Reshaping a minibinder against a zeta toxin family protein

The surface this binder covers on its target, a zeta toxin family protein from Eubacteriales, is made of a short helical stretch, the loop that follows it, and a neighbouring set of strands with their connecting loops. The binder has 76 residues and meets that surface with its N-terminal tail and first two helices. Every structure and every change in binding described here comes from computation, with nothing measured at the bench.

Target sequence: MKTCTIIGGIDGVGKSSLLGVLRAVRTDLGLVVDEKEKAASERIETALKDGINFSYETTLHGEFSKELCRRAKDAGYTVRLYYVGLDSVDENLLRIKNRAKNSGANSVCQEVQNQYAHRIDDLTVILPYCDYADFYDNYNGFVLVAQKDDGHIEPVGDYHPQWIIKLLATVK

Starting binder: QARSPRDQLKDAALQAFLAILRRFRDSDDDDDDDDDDDEEILRIAMRFLRRIVRRFEKSDDDDDIEREIDFLRRLQ

This is the structural model for those sequences.
């Protein structure tokens, strides 16, 4: 079984930290690519052509990311999503401002706000192609708040952040 | 379409480790004295969970896998 793993969420949400834990417990991540790498699309295209497992860390806000899930599905991959979200962008912006002191903080913050504004729509585009999805909130550490199995997204646990409530209302 | 027992084991190991990380995140205002000990505990926990996942990757005993899933879920 060949697997495409998507690690999704807006910048500053904690995707890299979740990926770090995933690398320790899953052996099927394959070639791990971050969308911000200069050769990211070429590496993904090669993995698709060769039929090898790969993982893609992405904001989901871009045409390549939106088409990748469909293309992997069409190529016979099992598509697995790990998504990280937050109800407020303020924490993301603080983390980004601290990192971007020497690199034009205003334009980076505007891009993060743009990703935030589109986060549910971006998710809705790719979810039909995801065979499995795990949704984490990261306000105070990673908490699983919903899962997609068998074509359905169900809440998990007792914590229901507003972005999950909105997502469930939108995909129904 | 249901997740395989082996995938459920990997998911349970992930959830167990994330629960451990949340406990350390909740105490991230601690002084600097304990940071090395916390990192060592996390490294030991990750090795333990990884060994469990690898031990059962080739197992064909679904009842044994289910017992291990139940154990990992209790760590959460």
């Amino acid at each position: 079984m060949k697997t495409c793993t998507i690690i999704g969420g807006i910048d500053g949400v904690g995707k890299s930290s979740l990926l770090g834990v995933l690398r320790a417990v899953r052996t099927d991540l394959g070639l791990v690519v971050d969308e911000k790498e200069k050769a990211a699309s070429e590496r993904i295209e090669t993995a698709l052509k060769d039929g090898i497992n790969f993982s893609y860390e992405t904001t989901l806000h871009g045409e390549f990311s939106k088409e990748l899930c469909r293309r992997a599905k069409d190529a016979g991959y099992t598509v697995r999503l790990y998504y990280v979200g937050l109800d407020s962008v303020d924490e993301n912006l603080l983390r980004i401002k601290n990192r971007a002191k020497n690199s034009g903080a205003n334009s980076v913050c505007q891009e993060v706000q743009n990703q935030y504004a589109h986060r549910i729509d971006d998710l809705t585009v790719i979810l039909p192609y995801c065979d499995y999805a795990d949704f984490y909130d990261n306000y105070n550490g990673f908490v699983l708040v919903a899962q997609k199995d068998d074509g359905h997204i169900e809440p998990v646990g007792d914590y229901h952040p507003q972005w999950i409530i909105k997502l469930l209302a939108t995909v129904k | 379409q249901a997740r395989s027992p082996r995938d459920q084991l990997k998911d349970a190991a992930l959830q167990a480790f994330l629960a451990i990380l949340r406990r350390f995140r909740d105490s991230d205002d601690d002084d600097d004295d304990d940071d090395d000990d916390d990192e060592e505990i996390l490294r030991i926990a990750m090795r333990f969970l990884r060994r469990i996942v690898r031990r059962f990757e080739k197992s064909d005993d679904d009842d044994d896998i289910e017992r291990e899933i139940d154990f990992l879920r209790r760590l959460q």

A script chooses the mutations, always in the binder. Each round is built on the working design, meaning the best so far, and compared with it.

1. With K10Q, predicted binding goes up. Binder K10, on the first helix, lies against target R26, one positive charge beside another. Glutamine keeps that packing, hydrogen bonds to R26, and reaches both the side chain and backbone of target T27, while binder E57 gives up its own bond to T27. The likely benefit is that a neutral amide, able to donate and accept hydrogen bonds, replaces a repulsion. Q10 is carried forward.

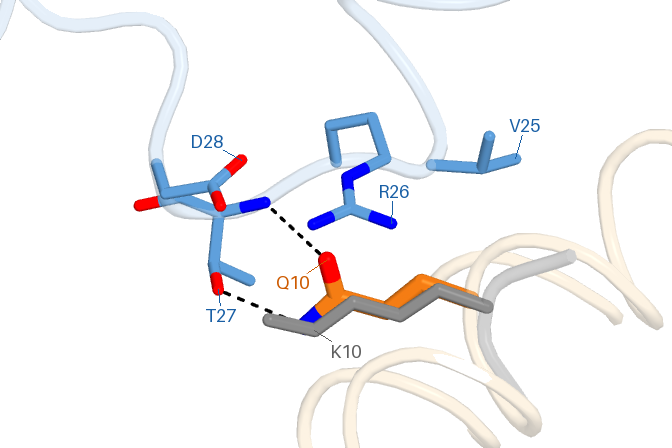
K10Q beside target V25, R26, T27 and D28, with the old side chain gray, the new one orange and the target's residues blue. Here and below, any dashes link polar atoms that lie close in one sampled model; only those that persist from model to model count as bonds in the text.

2. For Q1S+M46L+K58H, the computed verdict is improved binding. In the binder's tail, Q1 makes a backbone hydrogen bond to target D150, whereas serine only grazes it. On the second helix, leucine keeps the methionine's contact with target A24 but lets go of V21. Binder residue 58 has no lasting hold on the target in either form. These contacts do not explain the gain, and all three mutations join the working design together.

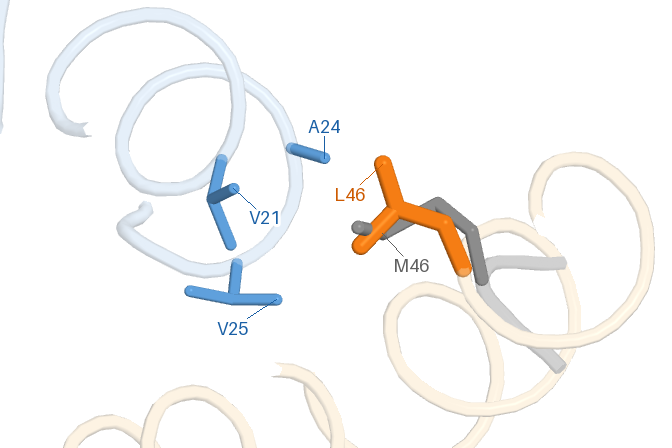
M46L next to target V21, A24 and V25.

3. D11K+F17L+L18W seems, in the model, to hurt binding badly, and no reliable complex emerges. In the working design, binder D11 pairs with target R26, binder F17 rests on target V21, and binder L18 sits against target Y136 and F142. Lysine could repel R26, leucine could cover V21 less well, and tryptophan could be too large, but this round cannot separate those possibilities. None is kept.

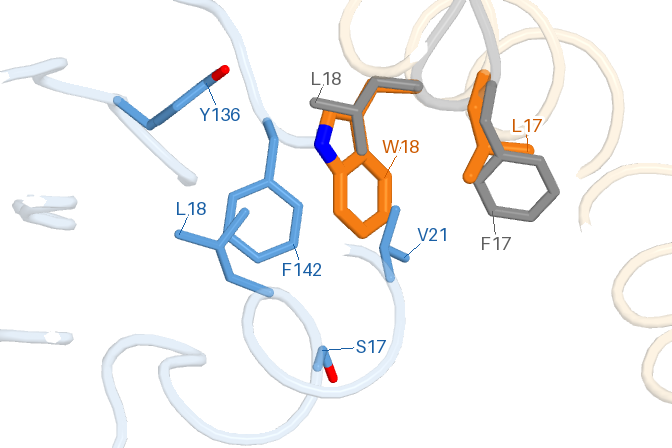
L18W and F17L near target S17, L18, V21, Y136 and F142.

4. Under L18F, predicted binding stays put. The phenylalanine holds the same aromatic partners, target Y136 and F142, and extends to the target's own L18 and V21. Meanwhile binder Q15 loses its hydrogen bond to target Y136 and its packing on L144. There is evidently room for a ring, though its gains may be offset next door. The leucine stays.

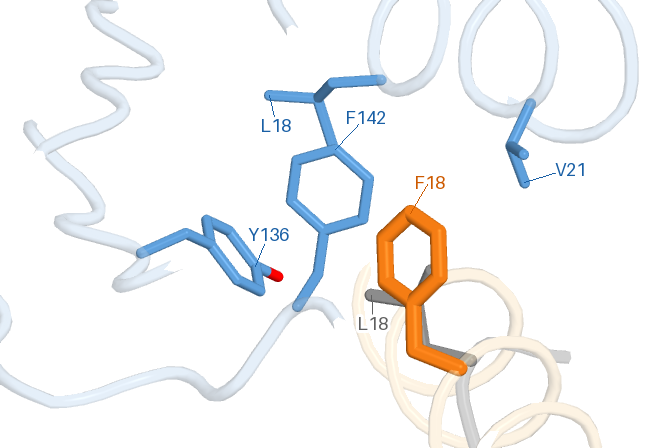
L18F among target L18, V21, Y136 and F142.

5. The modelled verdict on S1K+R3W+D7M is weaker binding. Binder R3 forms salt bridges with target D134 and D149 and a hydrogen bond to the K148 backbone; tryptophan only packs, on target R80 and Y132. Binder D7 pairs with target R26 and R80, which methionine merely brushes, and residue 1 remains peripheral. Losing matched charges is the probable cost, although I cannot divide it between the mutations. The set is discarded.

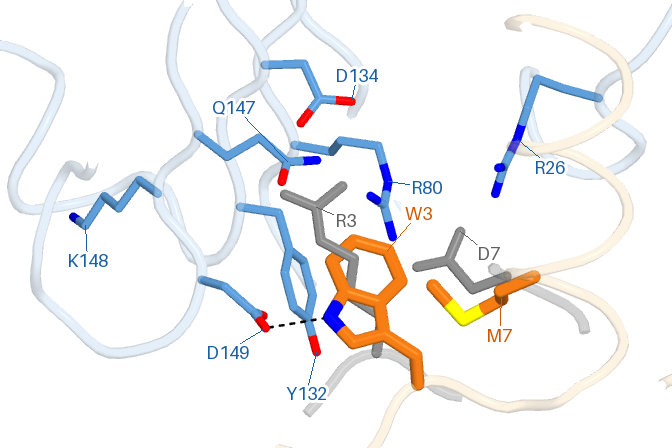
R3W and D7M with target R26, R80, Y132, D134, Q147, K148 and D149.

6. R3Y+L46Q+R54E looks very damaging to predicted binding. The tyrosine lies against target Y132 and D149 without the arginine's salt bridges or its bond to the backbone. Glutamine still reaches target A24, but offers a polar group to a methyl side chain, and binder E54 drops the contact R54 has with target T27. The lost charge pairing is again a suspect, though not the only one. The working design stands.

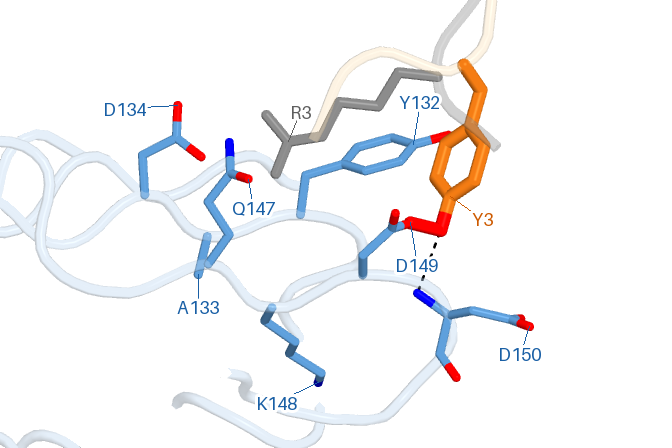
R3Y against target Y132, A133, D134 and Q147 through D150.

7. Computed binding holds level with Q15M. Binder Q15, on the first helix, hydrogen bonds to target Y136 and packs against Y136 and L144. Methionine, similar in length and just as flexible, keeps the packing without the bond. That suggests the hydrogen bond is dispensable so long as the same surface is covered. With nothing gained, glutamine remains.

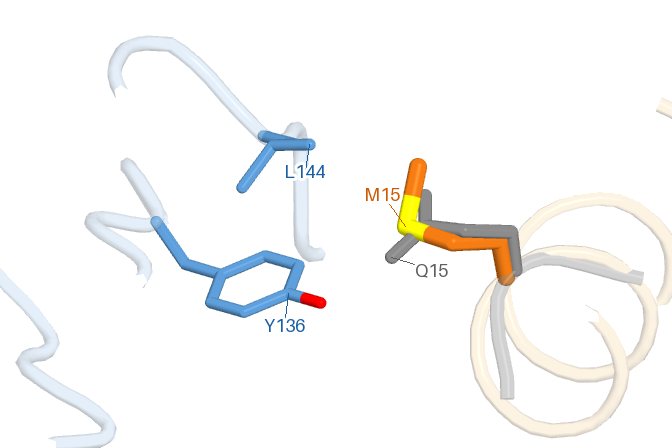
Q15M alongside target Y136 and L144.

8. For A13G, the prediction is much worse binding. The methyl group of binder A13 rests on target V25, and glycine leaves almost no contact there. Binder V53 now meets V25, but binder Q10 loses its packing on target T27 and its bond to that residue's backbone. I infer that this small contact helps seat the first helix, which glycine may also make less stable. Alanine is retained.

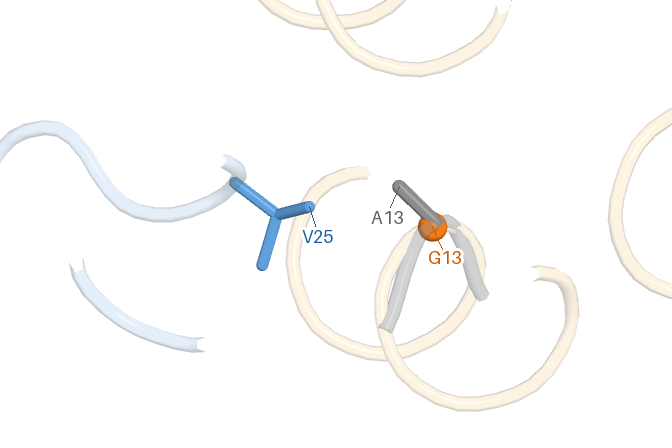
A13G facing target V25.

9. S1V+Q15V+L18G appears to hurt modelled binding severely. Binder residue 1 stays marginal, and V15 packs on target Y136 and L144 without a hydrogen bond. Glycine at binder position 18 leaves target Y136 and hardly reaches F142, while binder Q10 comes away from target T27. Emptying that hydrophobic contact is the most plausible cause, though the helix also acquires two residues that favor it poorly. All three are dropped.

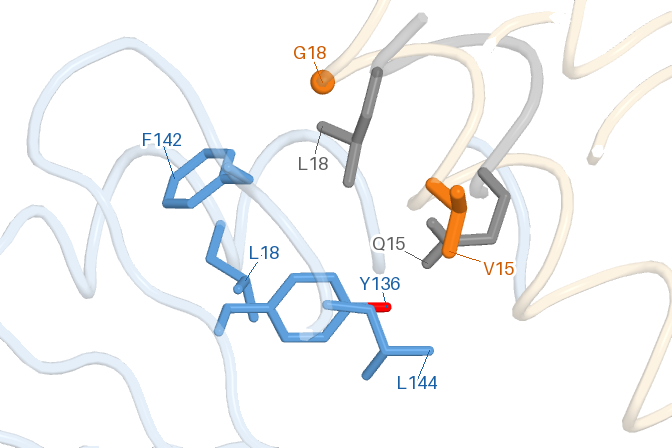
Q15V and L18G opposite target L18, Y136, F142 and L144.

10. With R25Q, predicted binding hardly moves. Binder R25 lies late in the first helix, against target N140. The shorter glutamine only skims target G141, which binder R22 now packs on. This looks like the rim of the interface, where the arginine has no charged partner to lose. The mutation is not adopted.

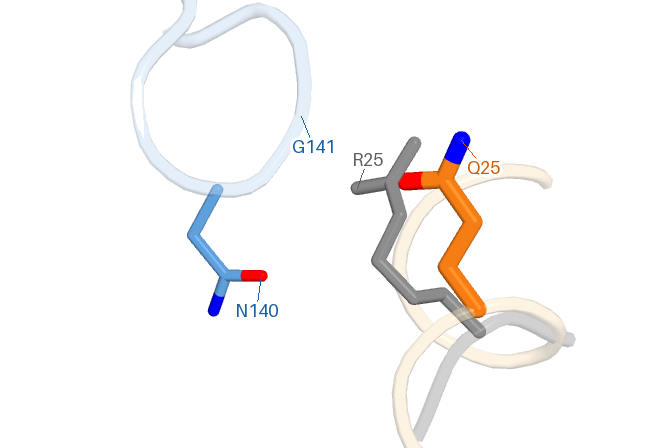
R25Q near target N140 and G141.

11. The computed verdict for R22Q is steady binding. Binder R22 hydrogen bonds to the backbone of target F142 and packs on V143. Glutamine bonds to the backbone of target N140 instead, and binder R25 also picks up a bond to N140. The loop seems to offer interchangeable polar partners, so one arrangement serves about as well as another. R22 stays.

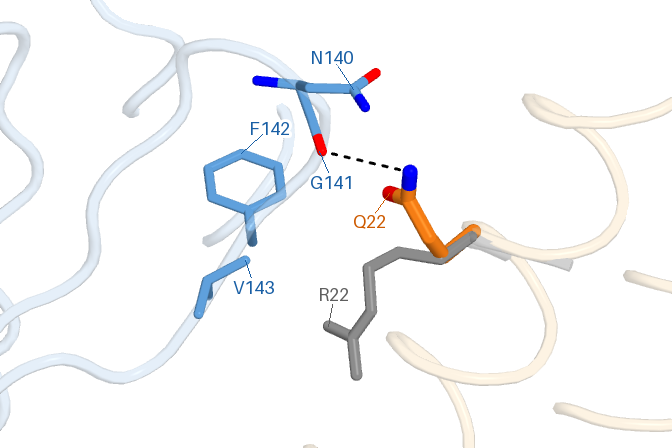
R22Q along the target stretch N140, G141, F142 and V143.

12. A2T+D11F+F24V seems to help predicted binding. Binder A2 scarcely reaches the target, whereas threonine hydrogen bonds to target Y132 and D149 through both backbone and side chain, and packs on D150. Binder D11 has useful bonds to target R26 and Y82 but sits near the like charge of D134; phenylalanine gives up all of that to pack on target D134 and L144. Binder residue 24 makes no steady contact either way. A better anchored tail and relief of the repulsion could each contribute, and the three mutations go forward as a set.

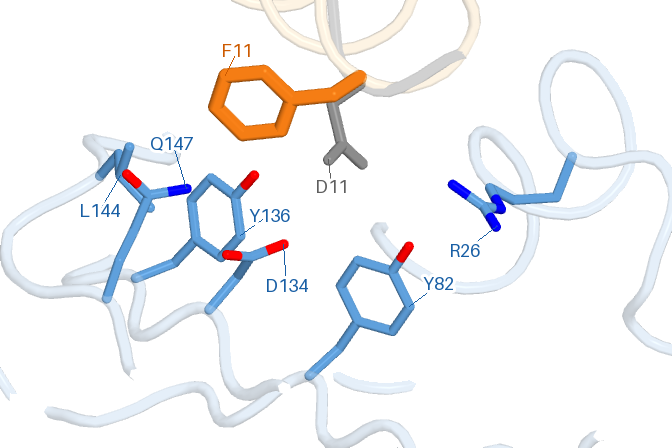
D11F surrounded by target R26, Y82, D134, Y136, L144 and Q147.

13. With S1N+L18A+L46E, predicted binding falls sharply, and the model cannot place the binder with confidence. Binder S1 by now hydrogen bonds to target D149, a bond asparagine might not keep. Alanine would remove most of the side chain lying on target Y136 and F142, and glutamate would put a charge against target A24. Weakening the hydrophobic contacts of both helices is a reasonable explanation, and the variant is set aside.

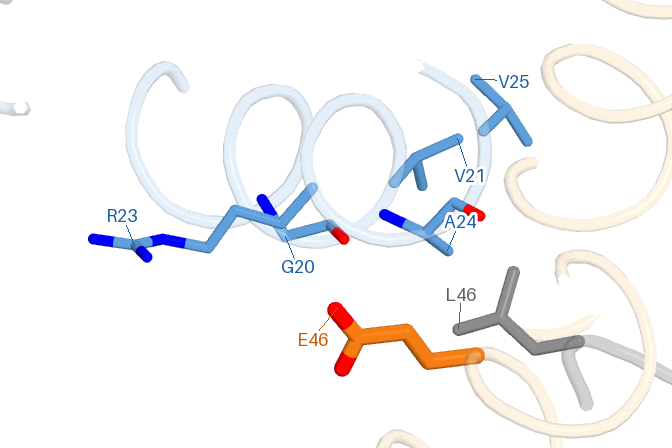
L46E by target G20, V21, R23, A24 and V25.

14. The modelled verdict on R3Y+F11L+L14Y is far weaker binding, with no dependable docked structure. Tyrosine cannot replace the salt bridge from binder R3 to target D134, and leucine offers less surface than binder F11 to target D134 and L144. Binder L14 packs on target V21 and L22, where a larger, hydroxyl-bearing ring may not fit. Any of these could be responsible, and none is kept.

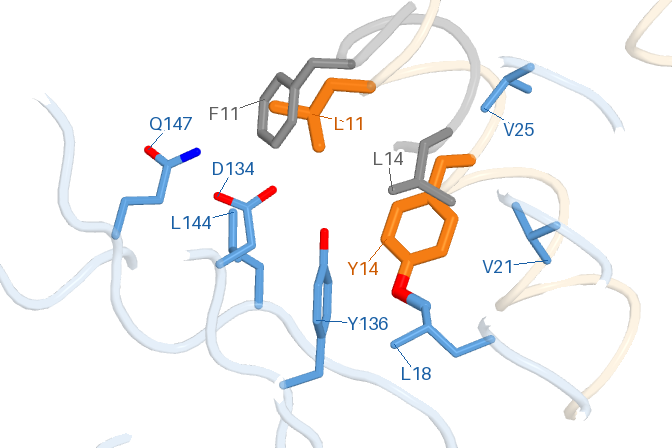
L14Y and F11L with target L18, V21, V25, D134, Y136, L144 and Q147.

15. R3F+Q10R+E57K appears to do heavy harm to computed binding, leaving the binder's position uncertain. Phenylalanine removes the charge that binder R3 presents to target D134. Arginine at binder position 10 restores a positive charge beside target R26, the arrangement relieved in round 1, and lysine at 57 adds another where the glutamate touches target T27. Mismatched charge is my reading, without a structure to confirm it. The working design is unchanged.

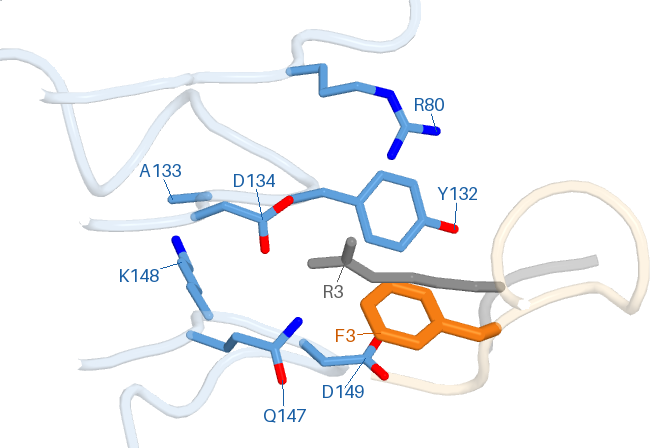
R3F, with the variant laid onto the earlier design's pose, beside target R80, Y132, A133, D134, Q147, K148 and D149.

16. Under Q15N+F17H+E57D, predicted binding drops a long way. Binder N15 still hydrogen bonds to target Y136, and binder H17 still packs on target V21. The shorter D57 barely reaches target T27, and binder Q10 stops packing there. Such modest changes do not fully explain the loss, although a polar histidine is probably a poorer partner for valine than phenylalanine is. The set is rejected.

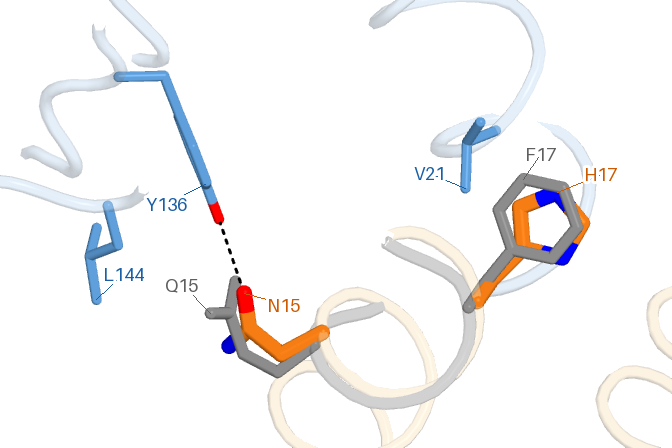
Q15N and F17H near target V21, Y136 and L144.

17. For Q15M+R25M+R54V, the prediction is essentially unchanged binding. Binder M15 trades the hydrogen bond to target Y136 for packing on Y136 and L144, in keeping with round 7. Binder M25 loses a faint contact with target N140 and G141, and V54 no longer reaches target T27. Neither arginine seems essential, which makes the lost R54 contact a less likely culprit in round 6. Nothing is carried forward.

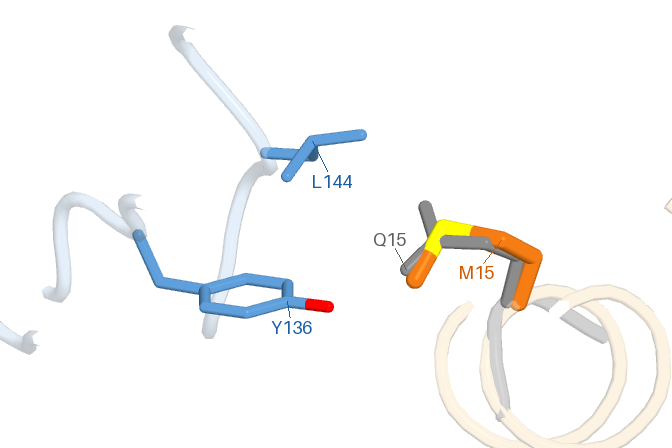
Q15M against target Y136 and L144.

18. A13L seems to hurt predicted binding greatly. The leucine still packs on target V25, but binder L46 leaves target A24, and binder Q10 loses its packing and backbone bond at target T27, just as it does with glycine. The extra bulk probably props the binder away from the surface. Since both smaller and larger residues fare poorly, the position appears sized for alanine, which stays.

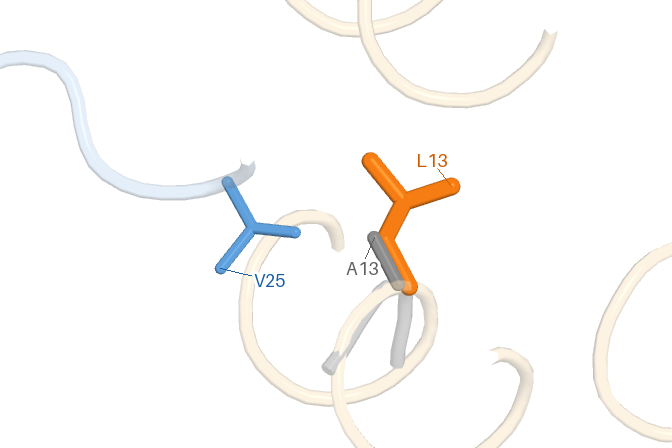
A13L facing target V25.

The best design overall is the one from round 12, carrying Q1S+A2T+K10Q+D11F+F24V+M46L+K58H. It has a confidently modelled interface and is predicted to bind far better than the start.

Final binder: STRSPRDQLQFAALQAFLAILRRVRDSDDDDDDDDDDDEEILRIALRFLRRIVRRFEHSDDDDDIEREIDFLRRLQ

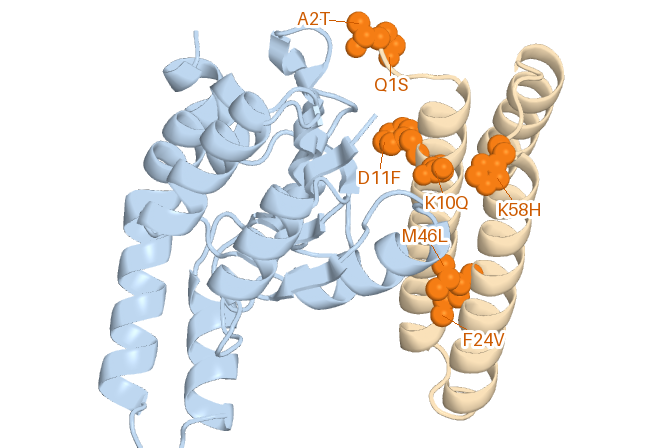
The whole final complex, with the target pale blue, the binder pale orange and the side chains that differ from the start as orange spheres.

What the predictions favor for this target is a closely fitted hydrophobic face with well matched polar groups beside it. The clearest evidence, from single mutations, is for alanine at binder position 13 against target V25, and for glutamine over lysine at 10, beside target R26 and T27. Binder position 18 takes leucine or phenylalanine against target Y136 and F142. Binder L14, F17 and L46 complete the nonpolar cover of target V21, L22 and A24, though they are only ever changed alongside other residues.

At the tail end, the models favor binder R3 paired with target D134 and binder D7 between target R26 and R80; every variant that replaces R3 fares worse, always with other mutations present. Binder T2, bonding to target Y132 and D149, and F11, lying on target D134 and L144, are favored as part of one set. Binder position 15 accepts glutamine or methionine, and 22, 25 and 54 show some freedom. The predictions argue against shrinking or enlarging binder A13, against positive charge facing target R26 and, less directly, against tiny residues at binder position 18 or polar ones at 17 and 46.